Mutations in a minibinder against an AsnC family transcriptional regulator

Target, an AsnC family transcriptional regulator: MLDDTDRRILRQFQAAPDLPGAELAERAGVTASTLARRLAAMREKGVLRGTRGVIHWPALGYELEVSLRVTLDKTAPRAFDEFIDAARKVPEVIEIQTFLGSIDVRLAVIARDLAHYQQLYRGQILPLPHISDIEALMHVALVRSDETVPL

Starting minibinder, 71 residues: MKRRRVSYEVRLKIRMSNPERPSDEDIDRMFEALAEAIEEAMRTGEPQTDRYKSGNFSMFLEASPKEVEEE

A model of the two together, with the target as the first chain:
């Protein structure tokens, strides 16, 4: 169970995870040794699971990002667990979201281009277990050189 | 000469019944239609729609262009 001190530490850590420990401790109103002990305990308990880099995928040649809304067949007793376990094995699936009280799962999928996405769709997405329906929303970042005057 | 970066929102809905899945040919046609709709939406600035049906597979495609400003 988290106490008030733990919550103060987490608020400061979440706001500025790159600050030196002494600065985080000062902002949280604790000693540096208390901060270190509390953070270590939260990591051990699984409360603080880590930190994450945020990547600008187009800079790595991924020009396509697709949001998939997957509706699962809820008559399968382990549909969510089996689908999510399988989806985690697909490298191009960079995010998986579930919604309370919903049979839908949202996947964030990246691809180099539409041809790559077609290969992923056929070979990696459609074989995922328990799919009842898929709806895709794509954001396509394209560069176009055009000499025509806009009208 | 003008150069533009255009970002598009494309809604693609595919209905599949378990245990059926679209054939490889249906998938190819779907992606050809999608590519064509994106290109036309980019060319015209107007939304594009298409429908495709083969056996139990159906697709409704809507390509809605939205220009994204670059900084």
């Amino acid at each position: 169970m988290l106490d008030d001190t733990d919550r103060r530490i987490l608020r400061q850590f979440q706001a500025a995870p790159d600050l030196p420990g002494a600065e985080l401790a000062e902002r949280a109103g604790v000693t540096a040794s208390t901060l270190a002990r509390r953070l270590a305990a939260m990591r051990e308990k699984g409360v603080l699971r880590g930190t994450r880099g945020v990547i600008h995928w187009p800079a790595l040649g991924y020009e396509l990002e697709v949001s998939l809304r997957v509706t699962l067949d809820k008559t399968a007793p382990r549909a969510f667990d089996e689908f999510i376990d399988a989806a985690r094995k697909v490298p191009e699936v960079i995010e998986i979201q579930t919604f309370l009280g919903s049979i839908d799962v949202r996947l964030a999928v990246i691809a180099r281009d539409l041809a790559h996405y077609q290969q992923l769709y056929r070979g990696q997405i459609l074989p995922l277990p328990h799919i009842s329906d898929i709806e895709a929303l794509m954001h396509v970042a394209l560069v176009r050189s055009d000499e025509t005057v806009p009208l | 000469m003008k150069r533009r970066r255009v970002s598009y929102e494309v809604r693609l809905k595919i209905r599949m019944s378990n245990p059926e899945r679209p054939s490889d040919e249906d998938i190819d046609r779907m992606f050809e239609a999608l590519a064509e709709a994106i290109e036309e939406a980019m060319r015209t600035g107007e939304p594009q729609t298409d429908r495709y049906k083969s056996g139990n597979f159906s697709m409704f495609l809507e390509a809605s262009p939205k220009e994204v400003e670059e900084e």

The site has a strand face and a helical face. The binder's first strand pairs, backbone to backbone, with the target strand from I134 to R144. The binder's first helix rests against target L114, Y117, Q118, Y121 and R122, with target L126 in a neighboring loop. Nothing here is assayed: every structure and every effect on binding is a model's prediction. Each mutant is made from, and compared with, the parent sequence, meaning the best design up to that point.

1. The Y8F/L12M/A35R mutant is predicted to engage the target more strongly than the starting design, and becomes the parent sequence. On the binder helix, A35 only grazes target L114, whereas the longer R35 hydrogen bonds to target Q118. On the strand, F8 keeps the tyrosine's contacts with target V140 and L142, and M12 adds packing against target A136. The mutations' individual shares cannot be separated.

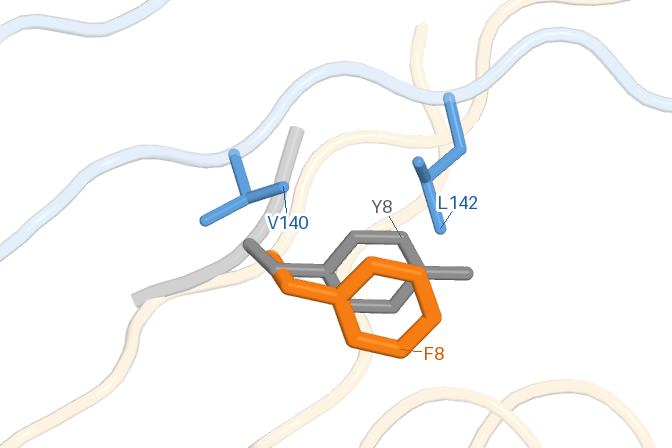
Y8F beside target V140 and L142, with the old side chain gray, the new one orange and target residues blue. Here and below, any dashes link polar atoms that lie close in one sampled model; the text goes by what most predictions agree on, which may be fewer bonds.

2. Following V6Y/R11Y/N18Y, the modelled complex is about equally stable, and the parent sequence stays. Y6 adds a hydrogen bond to target R144, and loop residue Y18 settles against target H130 and I131. These gains may be offset by the loss of salt bridges from binder R11 and R4 to target E135 and D146.

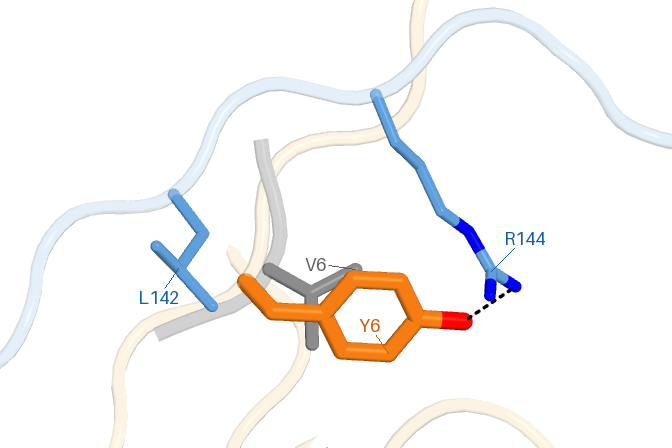
V6Y with target L142 and R144.

3. With R4I/F31S/R35Y installed, the design is expected to be a far inferior binder, and is discarded. It cannot be placed reliably on the target, so only the old contacts offer clues. Binder R4 bridges to target D146, R35 bonds to target Q118, and F31 nestles among target L114, Y117, Q118 and Y121. A small, polar serine in place of that ring is a plausible cause, though it is not tested alone.

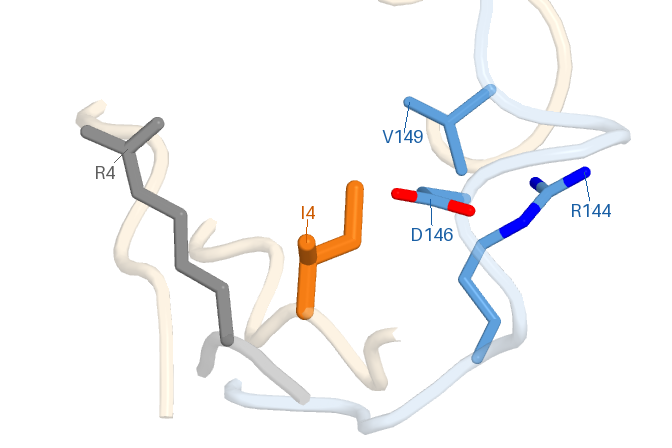
R4I with target R144, D146 and V149.

4. The K2S/N18Q/R35D mutant is predicted to engage the target less strongly than the parent sequence, and is dropped. Binder loop residues K2 and N18 have little contact to lose. The short, acidic D35 gives up the hydrogen bond to target Q118, which may explain the decline, although the binder strand also loses contacts with target R144 and D146.

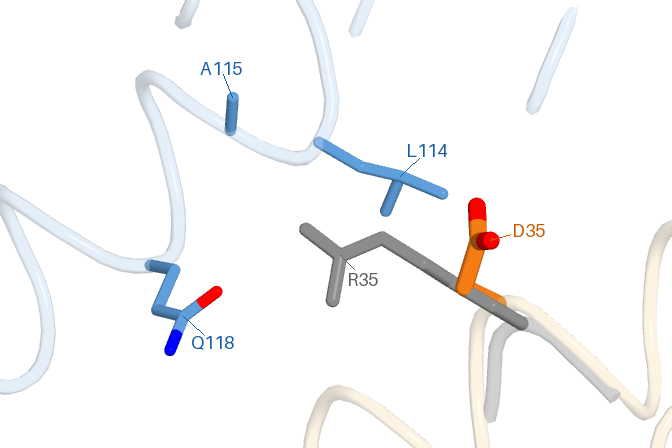
R35D with target L114, A115 and Q118.

5. Following V6M/M12R/I14W, the computed complex is less stable, and the parent sequence is retained. M6 and R12 keep their predecessors' contacts, but R12 brings a charge against nonpolar target A136. W14 hydrogen bonds to target Y121 yet loses the backbone bond to target I134, suggesting that its bulk disturbs strand pairing.

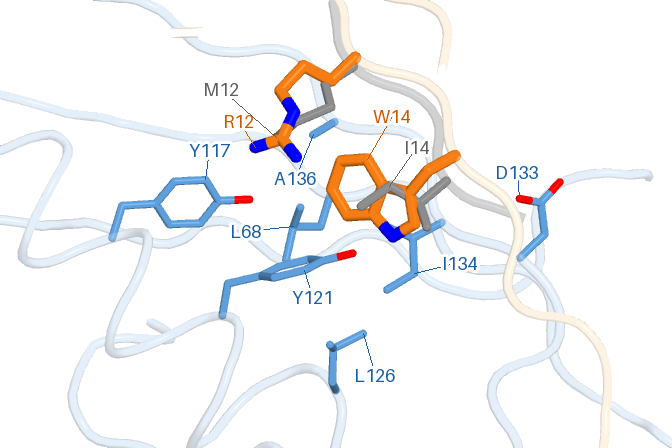
I14W and M12R amid target Y117, Y121, I134 and A136.

6. With R15A/L34V/E67K installed, the design is expected to be a roughly equivalent binder, and is not adopted. A15 forfeits the salt bridge to target D133, and the shorter V34 on the helix still reaches target L114 but not M138. Both contacts appear dispensable here. Binder position 67, on the third strand, has no lasting target contact with either charge.

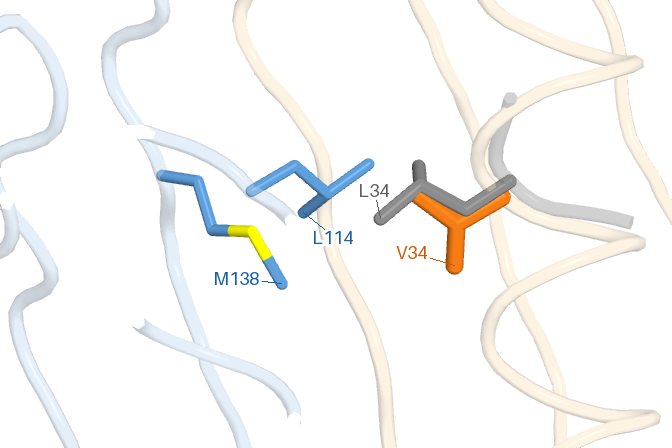
L34V with target L114 and M138.

7. The F8N/R11K/I14R mutant is predicted to engage the target far less strongly, and is rejected. No dependable bound arrangement emerges. In the parent sequence, F8 lies against target L142 and I14 against target Y121. Polar or charged groups at these nonpolar contacts probably cost more than the charge-preserving R11K.

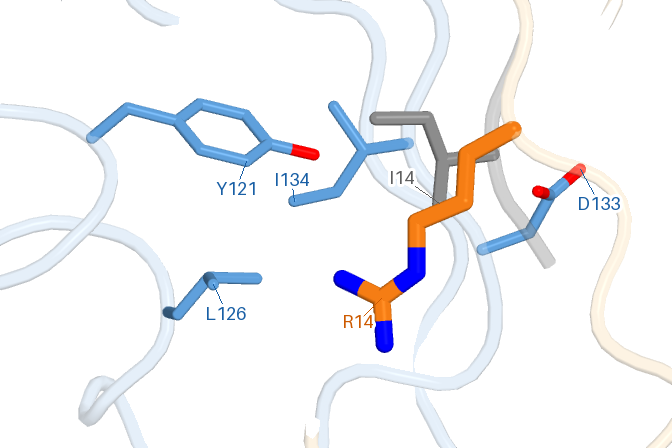
I14R with target Y121, L126, D133 and I134.

8. Following E9V/M12I/K13R, the modelled complex is less stable, and the mutations are not kept. The strand pairing slips: I12 bonds to the backbone of target I134 instead of A136, and V9 meets target E135 where E9 meets target L137. R13 preserves the salt bridge to target D133. The shifted register may account for the decline.

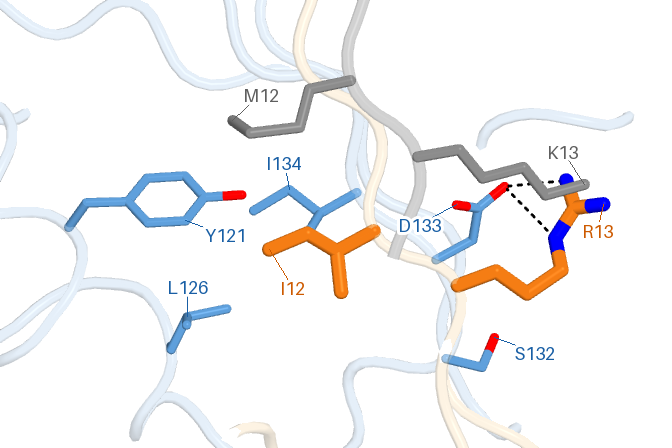
M12I and K13R near target Y121, D133 and I134, with the old binder laid onto the new pose.

9. With R11F/K13F/N18G installed, the binder is predicted to be about equivalent, so the parent sequence stands. Both phenylalanines lean on target E135, replacing salt bridges to target E135 and D133, and G18 loses a marginal contact with target D73. Charge pairing on this side of the strand seems optional.

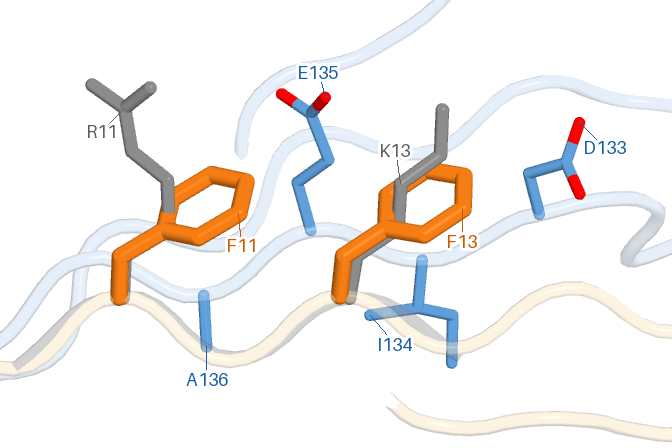
K13F and R11F along target D133 to A136.

10. The M1R/F8V/M12I mutant is computed to engage the target about as strongly as the parent sequence, which stays. R1 loosens the terminal contact with target E147. V8 and I12 lose side-chain packing but hold their backbone bonds to target V140 and A136. Isoleucine at binder position 12 therefore does not always cause the slip seen in mutant 8.

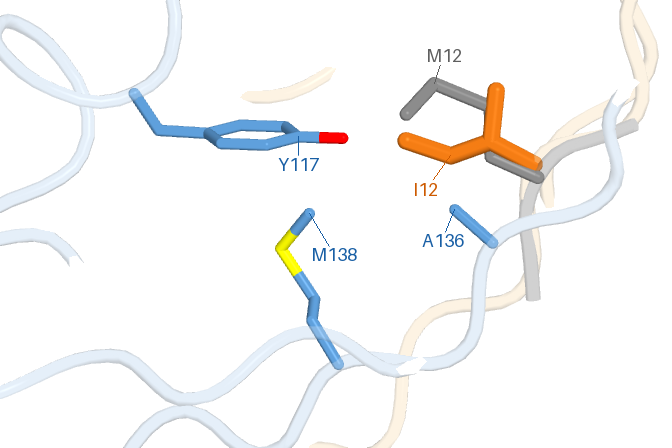
M12I with target Y117, A136 and M138.

11. Following M16F/I27Q/F31L, the predicted complex is less stable, and the mutant is set aside. L31 contacts only target Q118, giving up the ring's reach to target L114, Y117 and Y121. F16 loses contact with target I134 and the backbone bond to target S132, while Q27 puts a polar amide beside target L126. Poorer hydrophobic coverage is a likely explanation.

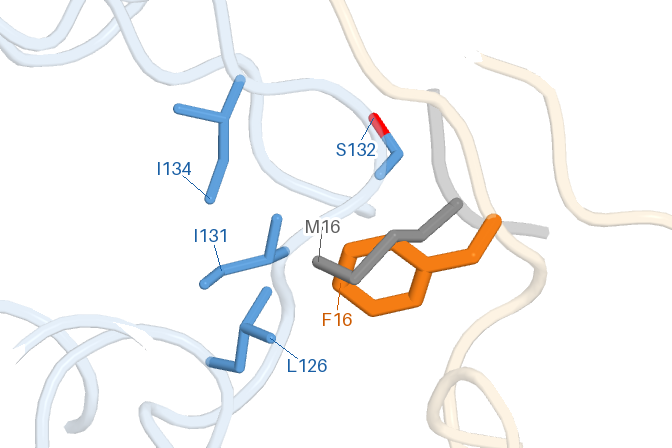
M16F with target L126, I131, S132 and I134.

12. With R11Y/M12P/R35E installed, the design is expected to be an inferior binder, and is not carried forward. P12 loses the backbone bond to target A136, consistent with proline's lack of an amide hydrogen. Y11 trades the salt bridge to target E135 for contact with target L137. E35 rests on target L114 and makes no hydrogen bond to target Q118.

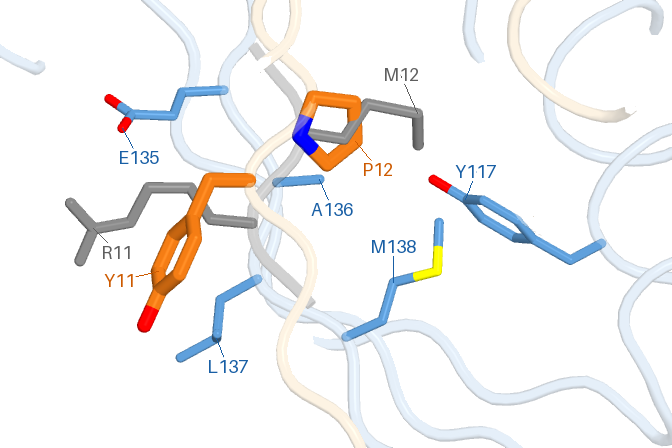
M12P and R11Y with target Y117 and E135 to M138.

13. The V6E/F8L/I14V mutant is predicted to engage the target more strongly, and becomes the parent sequence. E6 forms a salt bridge with target R144, and L8 maintains the contact with target L142. The smaller V14 keeps its backbone bond but withdraws from target Y121, which binder M12 now touches. Binder R21 also gains contact with target R122 and L126. Both charge pairing and repacking may contribute.

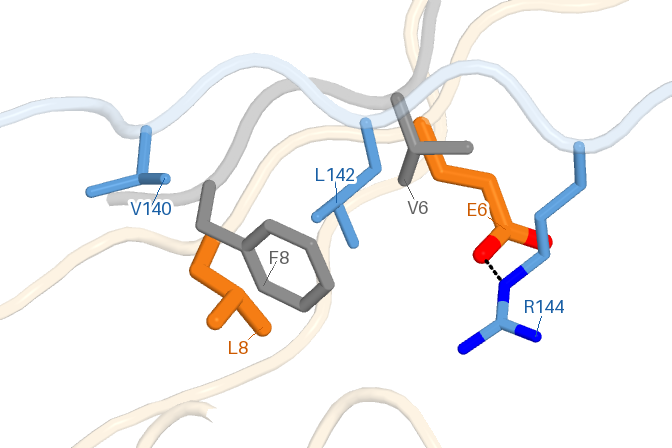
V6E and F8L with target V140, L142 and R144.

14. Following R11I/R15K/M30L, the modelled complex is less stable, and the parent sequence is unchanged. Binder position 11 moves from target L137 to E135, and K15 touches target D133 without the former salt bridge. L30, like M30, only brushes target Y121. Since mutant 6 tolerates losing that bridge, the contacts do not clearly explain this result.

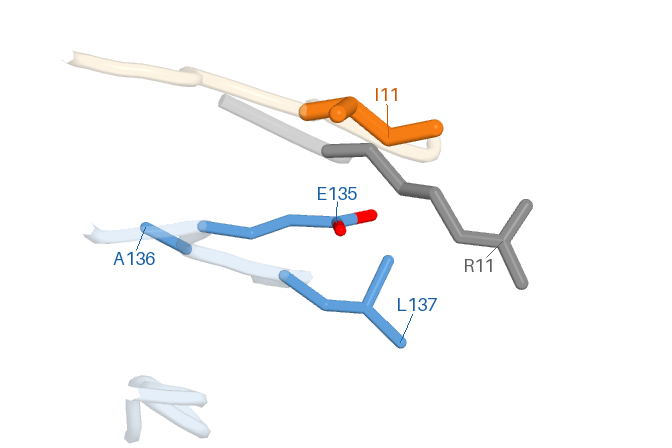
R11I with target E135, A136 and L137.

15. With E6L/R15N/M42L installed, the binder is expected to be about equivalent, and the mutations are not retained. L6 loses the salt bridge to target R144, while helix residue L42 adds a hydrogen bond to that residue involving the backbone. N15 replaces the salt bridge to target D133 with a hydrogen bond. Gains and losses may cancel.

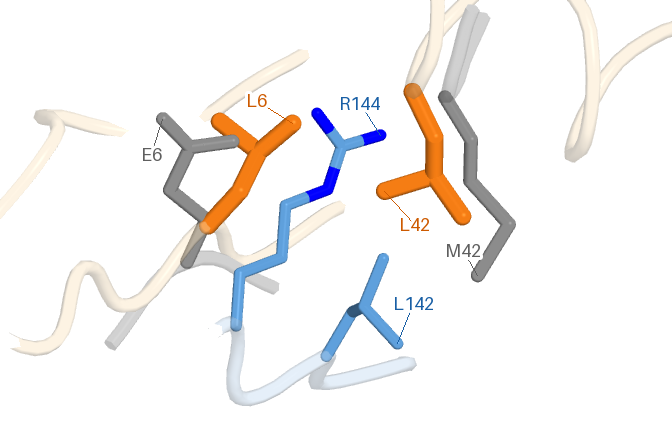
E6L and M42L with target L142 and R144.

16. The M1S/R15H/N56G mutant is predicted to engage the target more strongly, and becomes the parent sequence. H15 lies against target D133 and hydrogen bonds to it in place of the salt bridge. S1 is peripheral, and G56 has no lasting target contact, though glycine may suit its loop. N15 makes similar contacts in mutant 15 without a gain, so the cause is uncertain.

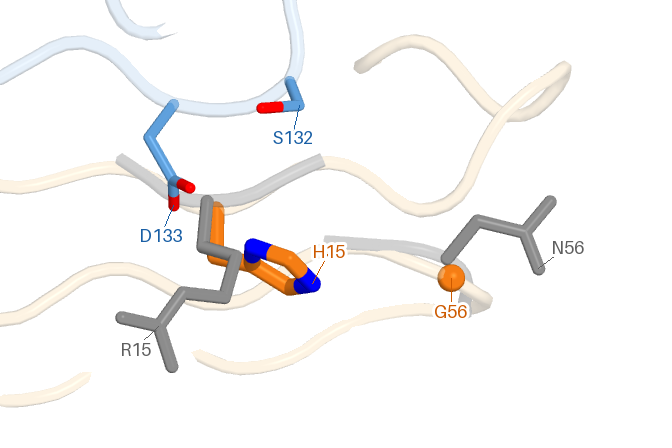
R15H and N56G, shown with target S132 and D133.

17. Following N18E/S58T/E62R, the computed complex is about equally stable, and the parent sequence stays. E18 loses the hydrogen bond that N18 makes to target D73, perhaps through charge repulsion, while binder D24 regains a salt bridge to target R122. Binder positions 58 and 62, on the third strand, make no persistent target contact before or after.

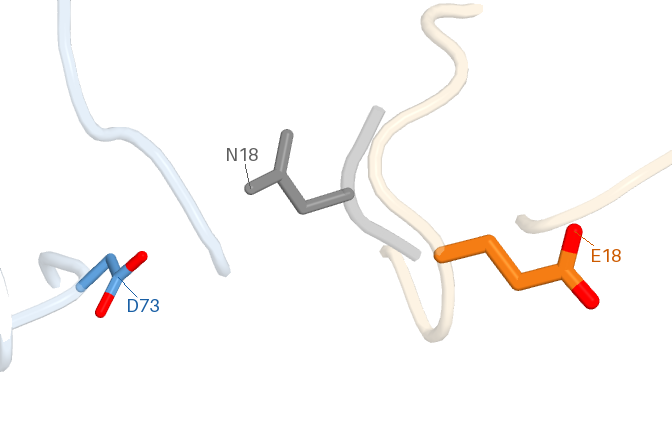
N18E with target D73.

The best design is mutant 16, which carries M1S/V6E/Y8L/L12M/I14V/R15H/A35R/N56G and is predicted to bind far better than the starting design.

Final sequence: SKRRRESLEVRMKVHMSNPERPSDEDIDRMFEALREAIEEAMRTGEPQTDRYKSGGFSMFLEASPKEVEEE

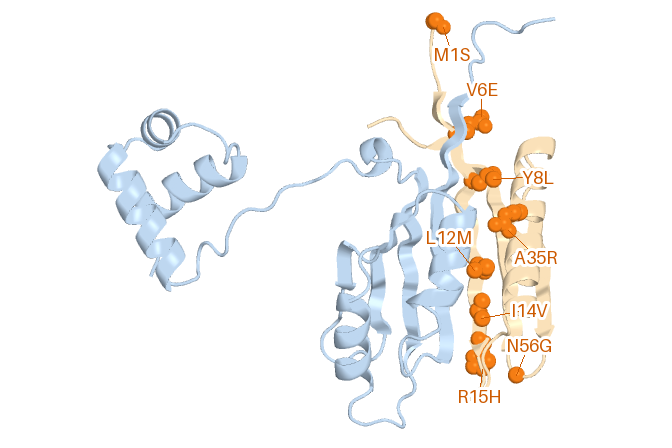
The final complex, with the target pale blue, the binder pale orange and side chains that differ from the start as orange spheres.

The predictions favor a binder strand held in register, with positions 6, 8, 10, 12, 14 and 16 bonded to the backbone of target L142, V140, M138, A136, I134 and S132. Because the mutations come in groups, side-chain preferences remain inferences. The favored strand has a nonpolar residue at 8, methionine at 12 and 16, and a compact aliphatic residue at 14. Glutamate at 6 complements target R144 and histidine at 15 suits target D133, although individual salt bridges along the strand often appear replaceable.

On the binder helix, the predictions favor aromatic F31 against target L114, Y117, Q118 and Y121, flanked by nonpolar residues at 27 and 34, with D28 and R35 hydrogen bonding to target Q118. They disfavor mutants with proline or arginine at 12, tryptophan or arginine at 14, asparagine at 8, a smaller residue at 31 or an acidic one at 35.